Designing a minibinder against C. elegans EPAC-1

This site on Rap guanine nucleotide exchange factor 1 (epac-1) from Caenorhabditis elegans mixes exposed leucines with acidic side chains. A binder has to cover the greasy surface without stranding the neighbouring carboxylates, which are costly to take out of water unless they receive polar partners.

The target sequence is: CGYSVMAGKAEKILEYVLETRIDALGDDISELDVFVEDFILTHDAFMPDNTVCNFLKSYYFRTPYRATRDSITDSCTEEVRCKRRVVQFVYVWCSLLRVNFFLNPVTNSFVEELFCHVIDDRKRLGGMEDILTRIGSIR

The starting binder, a helical protein of 100 residues, is: DPFKLLRKARQYLSEGQHDRALDVLEKALSIDPDDPYVWYFMGFVYRKMGDLEKAAEHFERAVELAPDDELYLKFLARVYEELGRKEEAEKLYERARELE

Predicted starting complex, target first:
């Protein structure tokens, strides 16, 4: 089992975390999810920090296919939901690593980059205010 | 250089080298024996090893050192639940909620 095979599997695990475990937390960040904790503390062996950040950035910018939806509002809501999932995951990530999250230049730089993306997206997307608040509290 | 030691411990843990992770964390404790995060992390390693009693002992120390940290309270409560100590776990969850 090579590293590239583990990386593909790792991306599916992270996608599951974002779409299932992070969504289940909702706004209650203080609840402890064992699966998320295990992933965050052990992912280095199969998914380096920069690979995690690259996937999160890719996921943040997903634009769900709109042609089969009932309305444009549904498409914009799903786009914002992808962005919320990423910011929520990063919030849990820094909460579990504490100061070590910010001393790591990879993760620290990613938060700054993500903050800028949220600011830019607020100019064109409604429903971004809670996401801006959350990423701002990380900084 | 405790932050470097913690990163090294995470690396050993993710590679399944639990004893080496604990050795590095013991070194971090020699630098600052009152760092609740190091005690928490050792508890997490023991939980991954399946030694829930030692996990509880180390989480208890983290809570002792940082009694107002709701996450440490929840980590300990979860291990108490895994040990079947449900009344003790519930008391800790209640403490964590009172701090919010």
């Amino acid at each position: 089992c090579g590293y590239s095979v583990m990386a593909g599997k790792a991306e599916k695990i992270l996608e599951y975390v974002l779409e299932t475990r992070i969504d289940a937390l909702g706004d209650d960040i203080s609840e402890l999810d064992v699966f998320v904790e295990d992933f965050i503390l052990t992912h280095d062996a199969f998914m380096p920090d920069n690979t995690v950040c690259n996937f999160l950035k890719s996921y943040y910018f997903r634009t769900p296919y709109r042609a089969t939806r009932d309305s444009i509002t549904d498409s914009c809501t799903e786009e914002v939901r992808c962005k919320r999932r990423v910011v929520q995951f990063v919030y849990v990530w820094c909460s579990l690593l504490r100061v070590n999250f910010f001393l790591n230049p990879v993760t620290n730089s990613f938060v700054e980059e993500l903050f800028c993306h949220v600011i830019d997206d607020r100019k064109r997307l409604g429903g971004m205010e809670d996401i801006l608040t959350r990423i701002g509290s990380i900084r | 250089d405790p932050f470097k030691l913690l990163r090294k411990a995470r690396q050993y843990l993710s590679e399944g080298q639990h004893d080496r992770a604990l050795d590095v964390l013991e070194k971090a404790l020699s630098i600052d024996p009152d760092d609740p995060y190091v005690w928490y992390f050792m508890g997490f390693v023991y939980r991954k090893m399946g030694d829930l009693e030692k996990a509880a002992e180390h989480f208890e120390r983290a809570v002792e050192l940082a009694p107002d940290d709701e996450l440490y309270l929840k980590f300990l409560a979860r291990v108490y639940e895994e040990l079947g100590r449900k009344e003790e776990a519930e008391k800790l969850y209640e403490r964590a909620r009172e701090l919010e």

All structures and binding outcomes here are computed predictions, and none has been measured in an experiment.

1. The first variant carries Phe44→Trp and Arg47→Lys, both in binder helix 3. Phe44 rests against target Glu37, Asp38 and Leu41, while Arg47 forms a salt bridge with that glutamate. Predicted binding parallels the starting design, which stays the running best. Trp44 keeps target Asp38 and Leu41, but neither new residue holds Glu37, and binder Tyr40 also loses its hydrogen bond there. The larger ring may offset these losses, or the lost contacts may matter little.

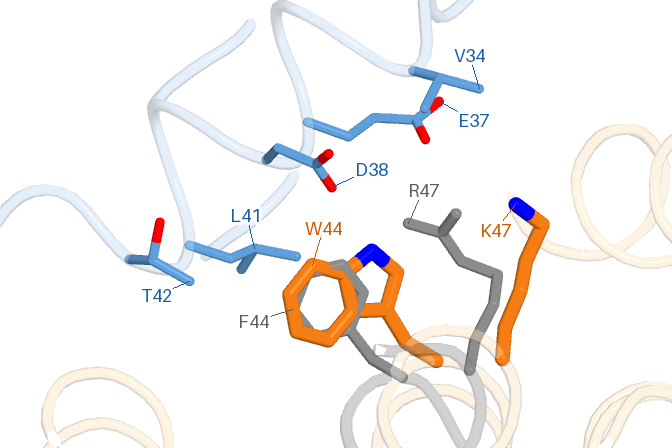
Phe44→Trp and Arg47→Lys near target Glu37, Asp38 and Leu41, with old side chains gray, new ones orange and target residues blue. The close-ups each come from a single predicted structure, whose polar contacts are dashed; a bond that most other predictions lack is treated as absent in the text.

2. Phe44→Trp is now paired with Phe75→Leu in helix 5, where the phenylalanine covers target Leu32 and Leu96. Swapped into the running best, the pair leaves predicted binding about the same and is not kept. Trp44 again meets target Asp38 and Leu41, while Leu75 reaches only Leu32. Binder Arg10 and Arg47 lose their salt bridges. Added bulk at one position might compensate for less at the other.

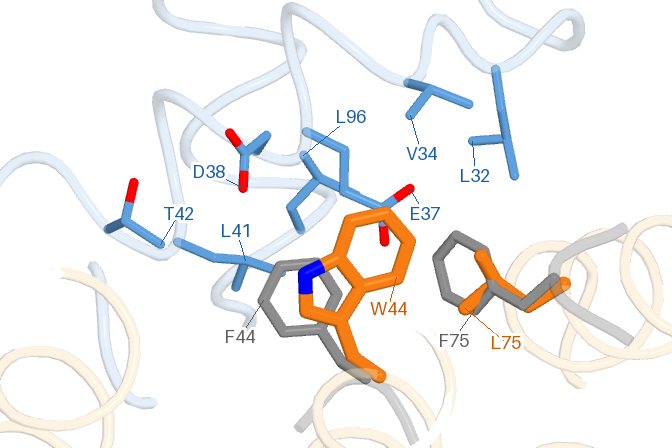
Phe44→Trp and Phe75→Leu with target Leu32, Asp38, Leu41 and Leu96.

3. The binder is changed by Leu6→Trp in helix 1, Lys48→Arg in helix 3 and Glu100→Lys at the C-terminus. Leu6 grazes target Asn100, Lys48 pairs with target Asp38, and Glu100 has no stable partner. What follows is a large predicted enhancement, and this becomes the running best. Trp6 lies against target Leu97 and Asn100, Arg48 keeps the bridge to Asp38, and Lys100 adds one to target Asp28. Binder Arg10 also gains a hydrogen bond to target His43. Better coverage and charge pairing could both help, but this variant cannot separate them.

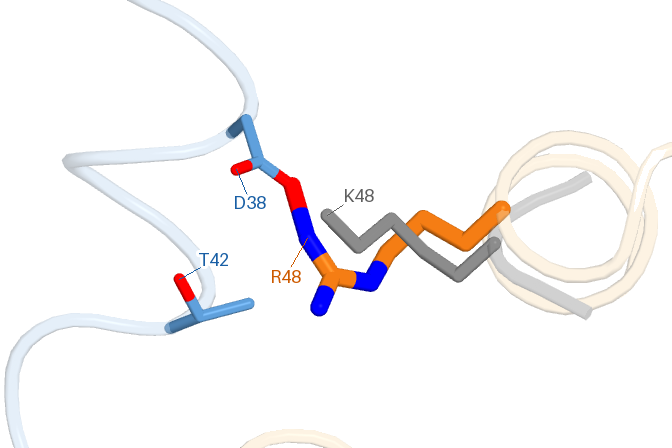
Lys48→Arg beside target Asp38 and Thr42.

4. Trp6→Leu and Lys100→Glu restore two starting residues, alongside Phe44→Trp. Going in, Trp6 touches target Leu97 and Asn100, Lys100 pairs with Asp28, and Phe44 meets Glu37, Asp38 and Leu41. The variant is predicted to outperform the running best and replaces it. The reversions give up most of their contacts, but Trp44 now spans target Glu37, Leu41 and Leu96, and binder Tyr37 and Tyr40 gain hydrogen bonds to the target backbone. Only Trp44 and Arg48 now differ from the start. Since the earlier Trp44 variants gain nothing, the indole may need Arg48 one helical turn away, although their other mutations cloud the comparison.

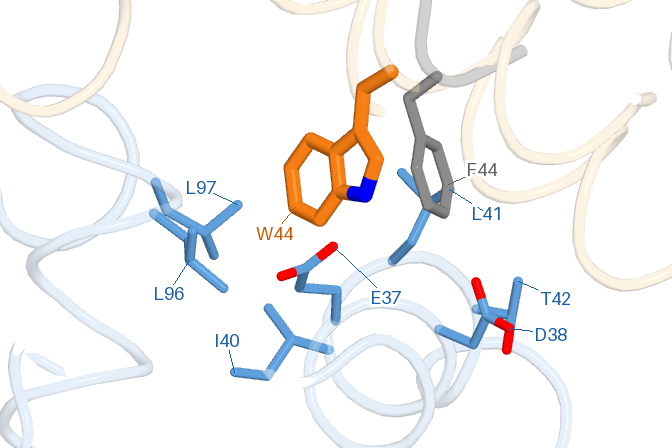
Phe44→Trp among target Glu37, Leu41 and Leu96.

5. Gln11→Arg alters a helix 1 residue that brushes target Asp44, and Arg48→Lys alters the partner of target Asp38. Together they severely impair predicted binding and are dropped. The binder can no longer be placed reliably, so there are no new contacts to interpret. One possible cause is losing the guanidinium at position 48, which can offer a carboxylate two hydrogen bonds, but Arg11 could also be responsible.

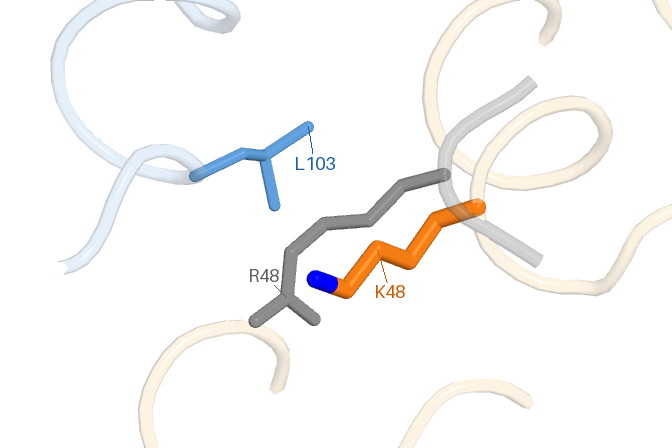
Arg48→Lys with target Leu103, the old binder overlaid on the new pose.

6. Arg78→Lys is a single mutation in helix 5, where the arginine lies against target Leu32 and bridges to Glu37. The predicted result is a large impairment, so Arg78 stays. Lys78 still pairs with target Glu37 and adds hydrogen bonds to the backbone of Ser30 and Leu32. Across the interface, however, binder Arg10 loses its bond to the target Ile40 backbone, and binder Leu13 leaves target Leu41. Arginine's reach and flat head may help seat the whole binder, which would explain why preserving the charge is not enough.

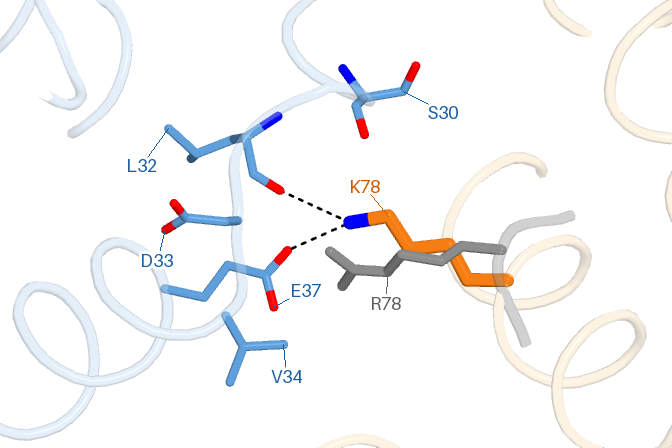
Arg78→Lys near target Ser30, Leu32 and Glu37.

7. Leu6→Trp and Ser14→Gly both fall in helix 1. Leu6 only skims target Asn100, while Ser14 sits against target Thr42 and Ala45. Modelled binding is on a par with the running best, and neither is kept. Trp6 picks up target Leu97 and Asn100, Gly14 largely lets go of the serine's partners, and binder Lys74 loses a hydrogen bond to target Ser30. The gains and losses plausibly cancel.

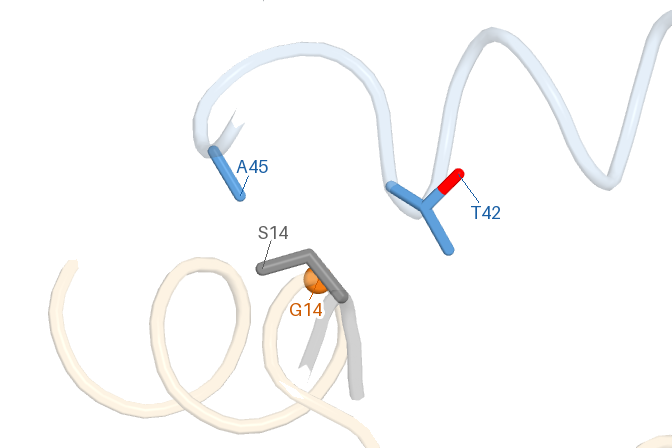
Ser14→Gly opposite target Thr42 and Ala45.

8. Arg48→Lys comes with Phe75→Trp. Arg48 pairs with target Asp38, and Phe75 nestles among target Leu32, Glu37 and Leu96. Introducing both sharply weakens predicted binding, and the running best stands. No trustworthy bound arrangement emerges. The indole may be too large for this spot, but its effect cannot be separated from that of the lysine.

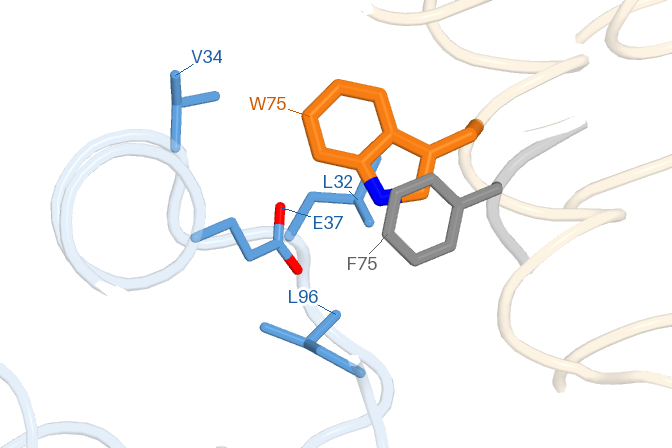
Phe75→Trp with target Leu32, Val34, Glu37 and Leu96.

9. The binder takes Phe41→Leu and Arg48→Lys, replacing helix 3 residues that touch target Leu41 and Asp38, respectively. A large predicted loss follows, again without a reliable placement, and the variant is discarded. Variants 5, 8 and 9 share Arg48→Lys, so the simplest inference is that this running best depends on the arginine, though none tests it alone.

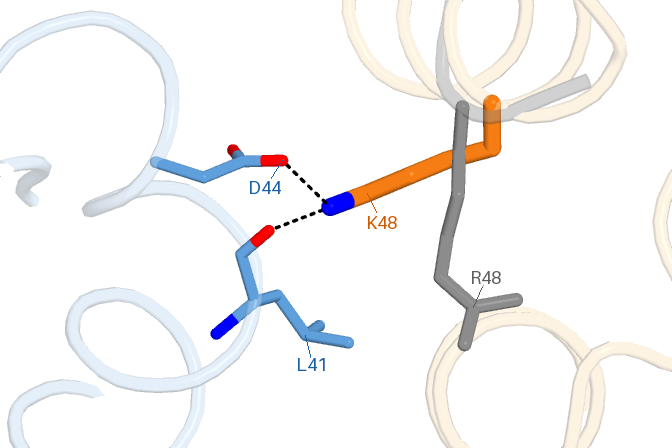
Arg48→Lys with target Leu41 and Asp44, the old binder superimposed on the new pose.

10. Leu6→Trp and Ser14→Gly return, joined by Tyr40→Trp and Trp44→Tyr in helix 3. Leu6 and Ser14 start as in variant 7, Tyr40 bonds to the target Leu96 backbone, and Trp44 covers target Glu37, Leu41 and Leu96. Predicted binding surpasses the running best, and all four are carried forward. Trp6 and Gly14 behave as before. Trp40 and Tyr44 both press on target Leu41, which binder Phe41 releases, and Tyr44 hydrogen bonds to target Asp38. Because the helix 1 pair alone makes no difference, the gain probably needs the helix 3 changes. Tyrosine seems suited to this boundary, offering a ring to the leucine and a hydroxyl to the acid.

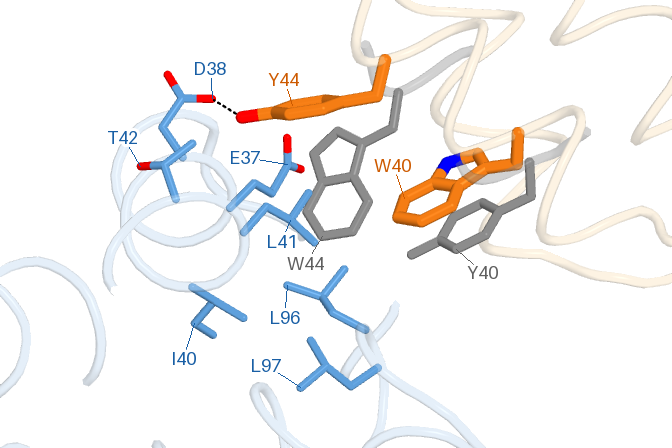
Trp44→Tyr and Tyr40→Trp around target Asp38, Leu41 and Leu96.

11. This variant combines Gly14→Ser, Tyr44→Trp and Arg48→Lys. Gly14 hardly reaches target Thr42 and Ala45, Tyr44 engages target Asp38 and Leu41, and Arg48 shares that aspartate. The swap does not appreciably alter predicted binding and is not adopted. Ser14 bonds to the target Thr42 backbone, Trp44 bonds to target Glu37, and Lys48 holds the bridge to Asp38. Lysine is therefore tolerated here, perhaps because Trp6 or Trp40 steadies the interface in a way unavailable to variants 5, 8 and 9.

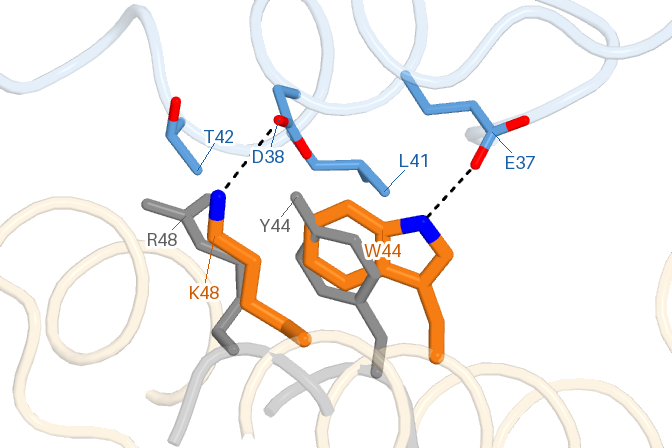
Tyr44→Trp and Arg48→Lys facing target Glu37, Asp38, Leu41 and Thr42.

12. Trp6→Leu and Gly14→Ser return helix 1 to its starting sequence. Beforehand, Trp6 covers target Leu97 and Asn100, and Gly14 just grazes target Thr42 and Ala45. The predicted effect is a slight impairment, so the running best is unchanged. Ser14 regains target Thr42, but Leu6 scarcely reaches Asn100, and binder Arg10 loses its bond to target His43. Read with variant 7, this suggests that Trp6 and Gly14 together give a small benefit that depends on their surroundings.

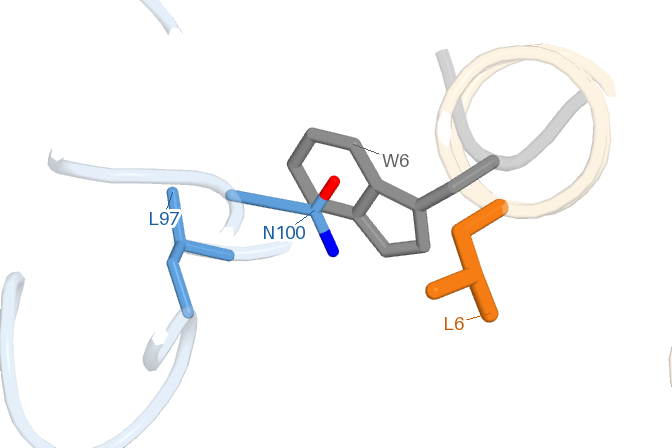
Trp6→Leu beside target Leu97 and Asn100.

13. Glu94→Arg and Glu100→Lys reverse two binder charges. Glu94, in helix 6, has no lasting target contact, while Glu100 hydrogen bonds to target Ser30 near the like charge of Asp28. Computed binding matches the running best, which is retained. Arg94 remains unengaged, and Lys100 bridges to target Asp28 while keeping Ser30. The contacts look more favorable than the outcome, possibly because a salt bridge at a chain end gains little in competition with water.

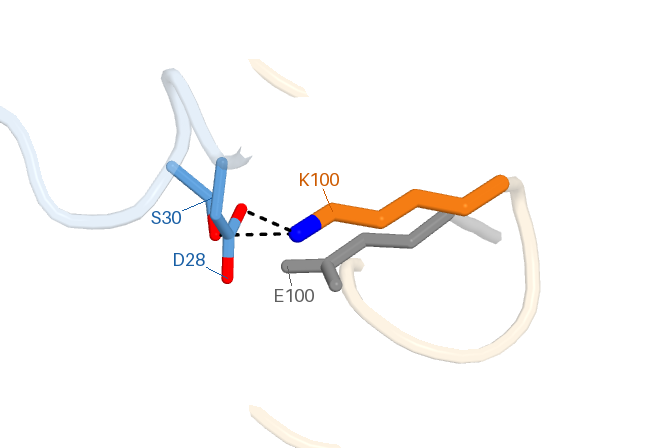
Glu100→Lys near target Asp28 and Ser30.

14. Glu70→Tyr replaces a helix 5 residue in glancing contact with target Ile29 and Ser30. Placed in the running best, it leaves predicted binding essentially unchanged and is not kept. Tyr70 only brushes those residues and target Ser95, so the ring probably buries too little surface to matter.

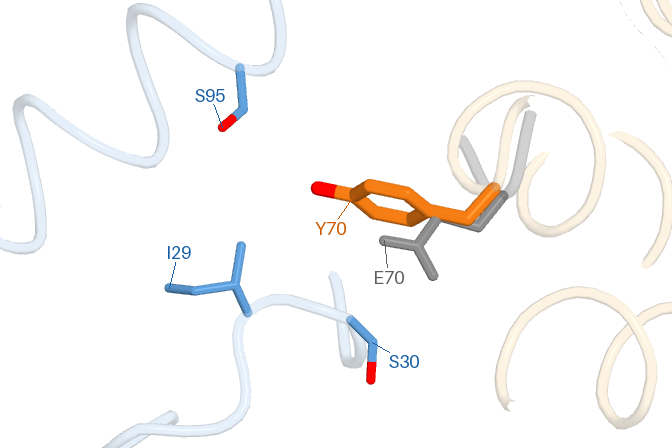
Glu70→Tyr with target Ile29, Ser30 and Ser95.

The overall best is variant 10, which has a confidently modelled interface and is predicted to bind far better than the start. Its net mutations are Leu6→Trp, Ser14→Gly, Tyr40→Trp, Phe44→Tyr and Lys48→Arg.

Its sequence is: DPFKLWRKARQYLGEGQHDRALDVLEKALSIDPDDPYVWWFMGYVYRRMGDLEKAAEHFERAVELAPDDELYLKFLARVYEELGRKEEAEKLYERARELE

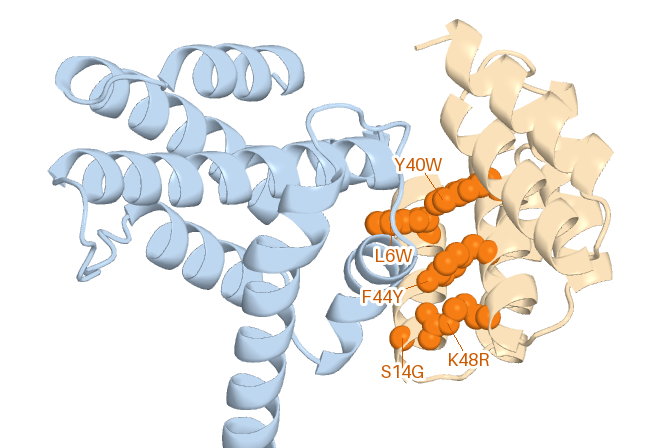
The final complex, with the target pale blue, the binder pale orange and side chains that differ from the start as orange spheres.

The predictions favor aromatic rings over the target's leucines, flanked by arginines that meet its acids. Binder Trp40 and Tyr44 cover target Leu41, binder Tyr37 and Trp6 cover the target's Leu96 and Leu97 patch, and binder Phe75 covers target Leu32. Binder Arg78 pairs with target Glu37, binder Arg48 and Tyr44 share target Asp38, and binder Arg10 ties helix 1 to the target backbone and His43.

The predictions argue most clearly against lysine at binder position 78. Lysine at 48 is risky, though tolerated in some sequences. Charge reversals at 94 and 100 and an extra ring at 70 bring no predicted gain, so the most promising side chains are central ones that cover hydrophobic surface while leaving the adjacent carboxylates with partners.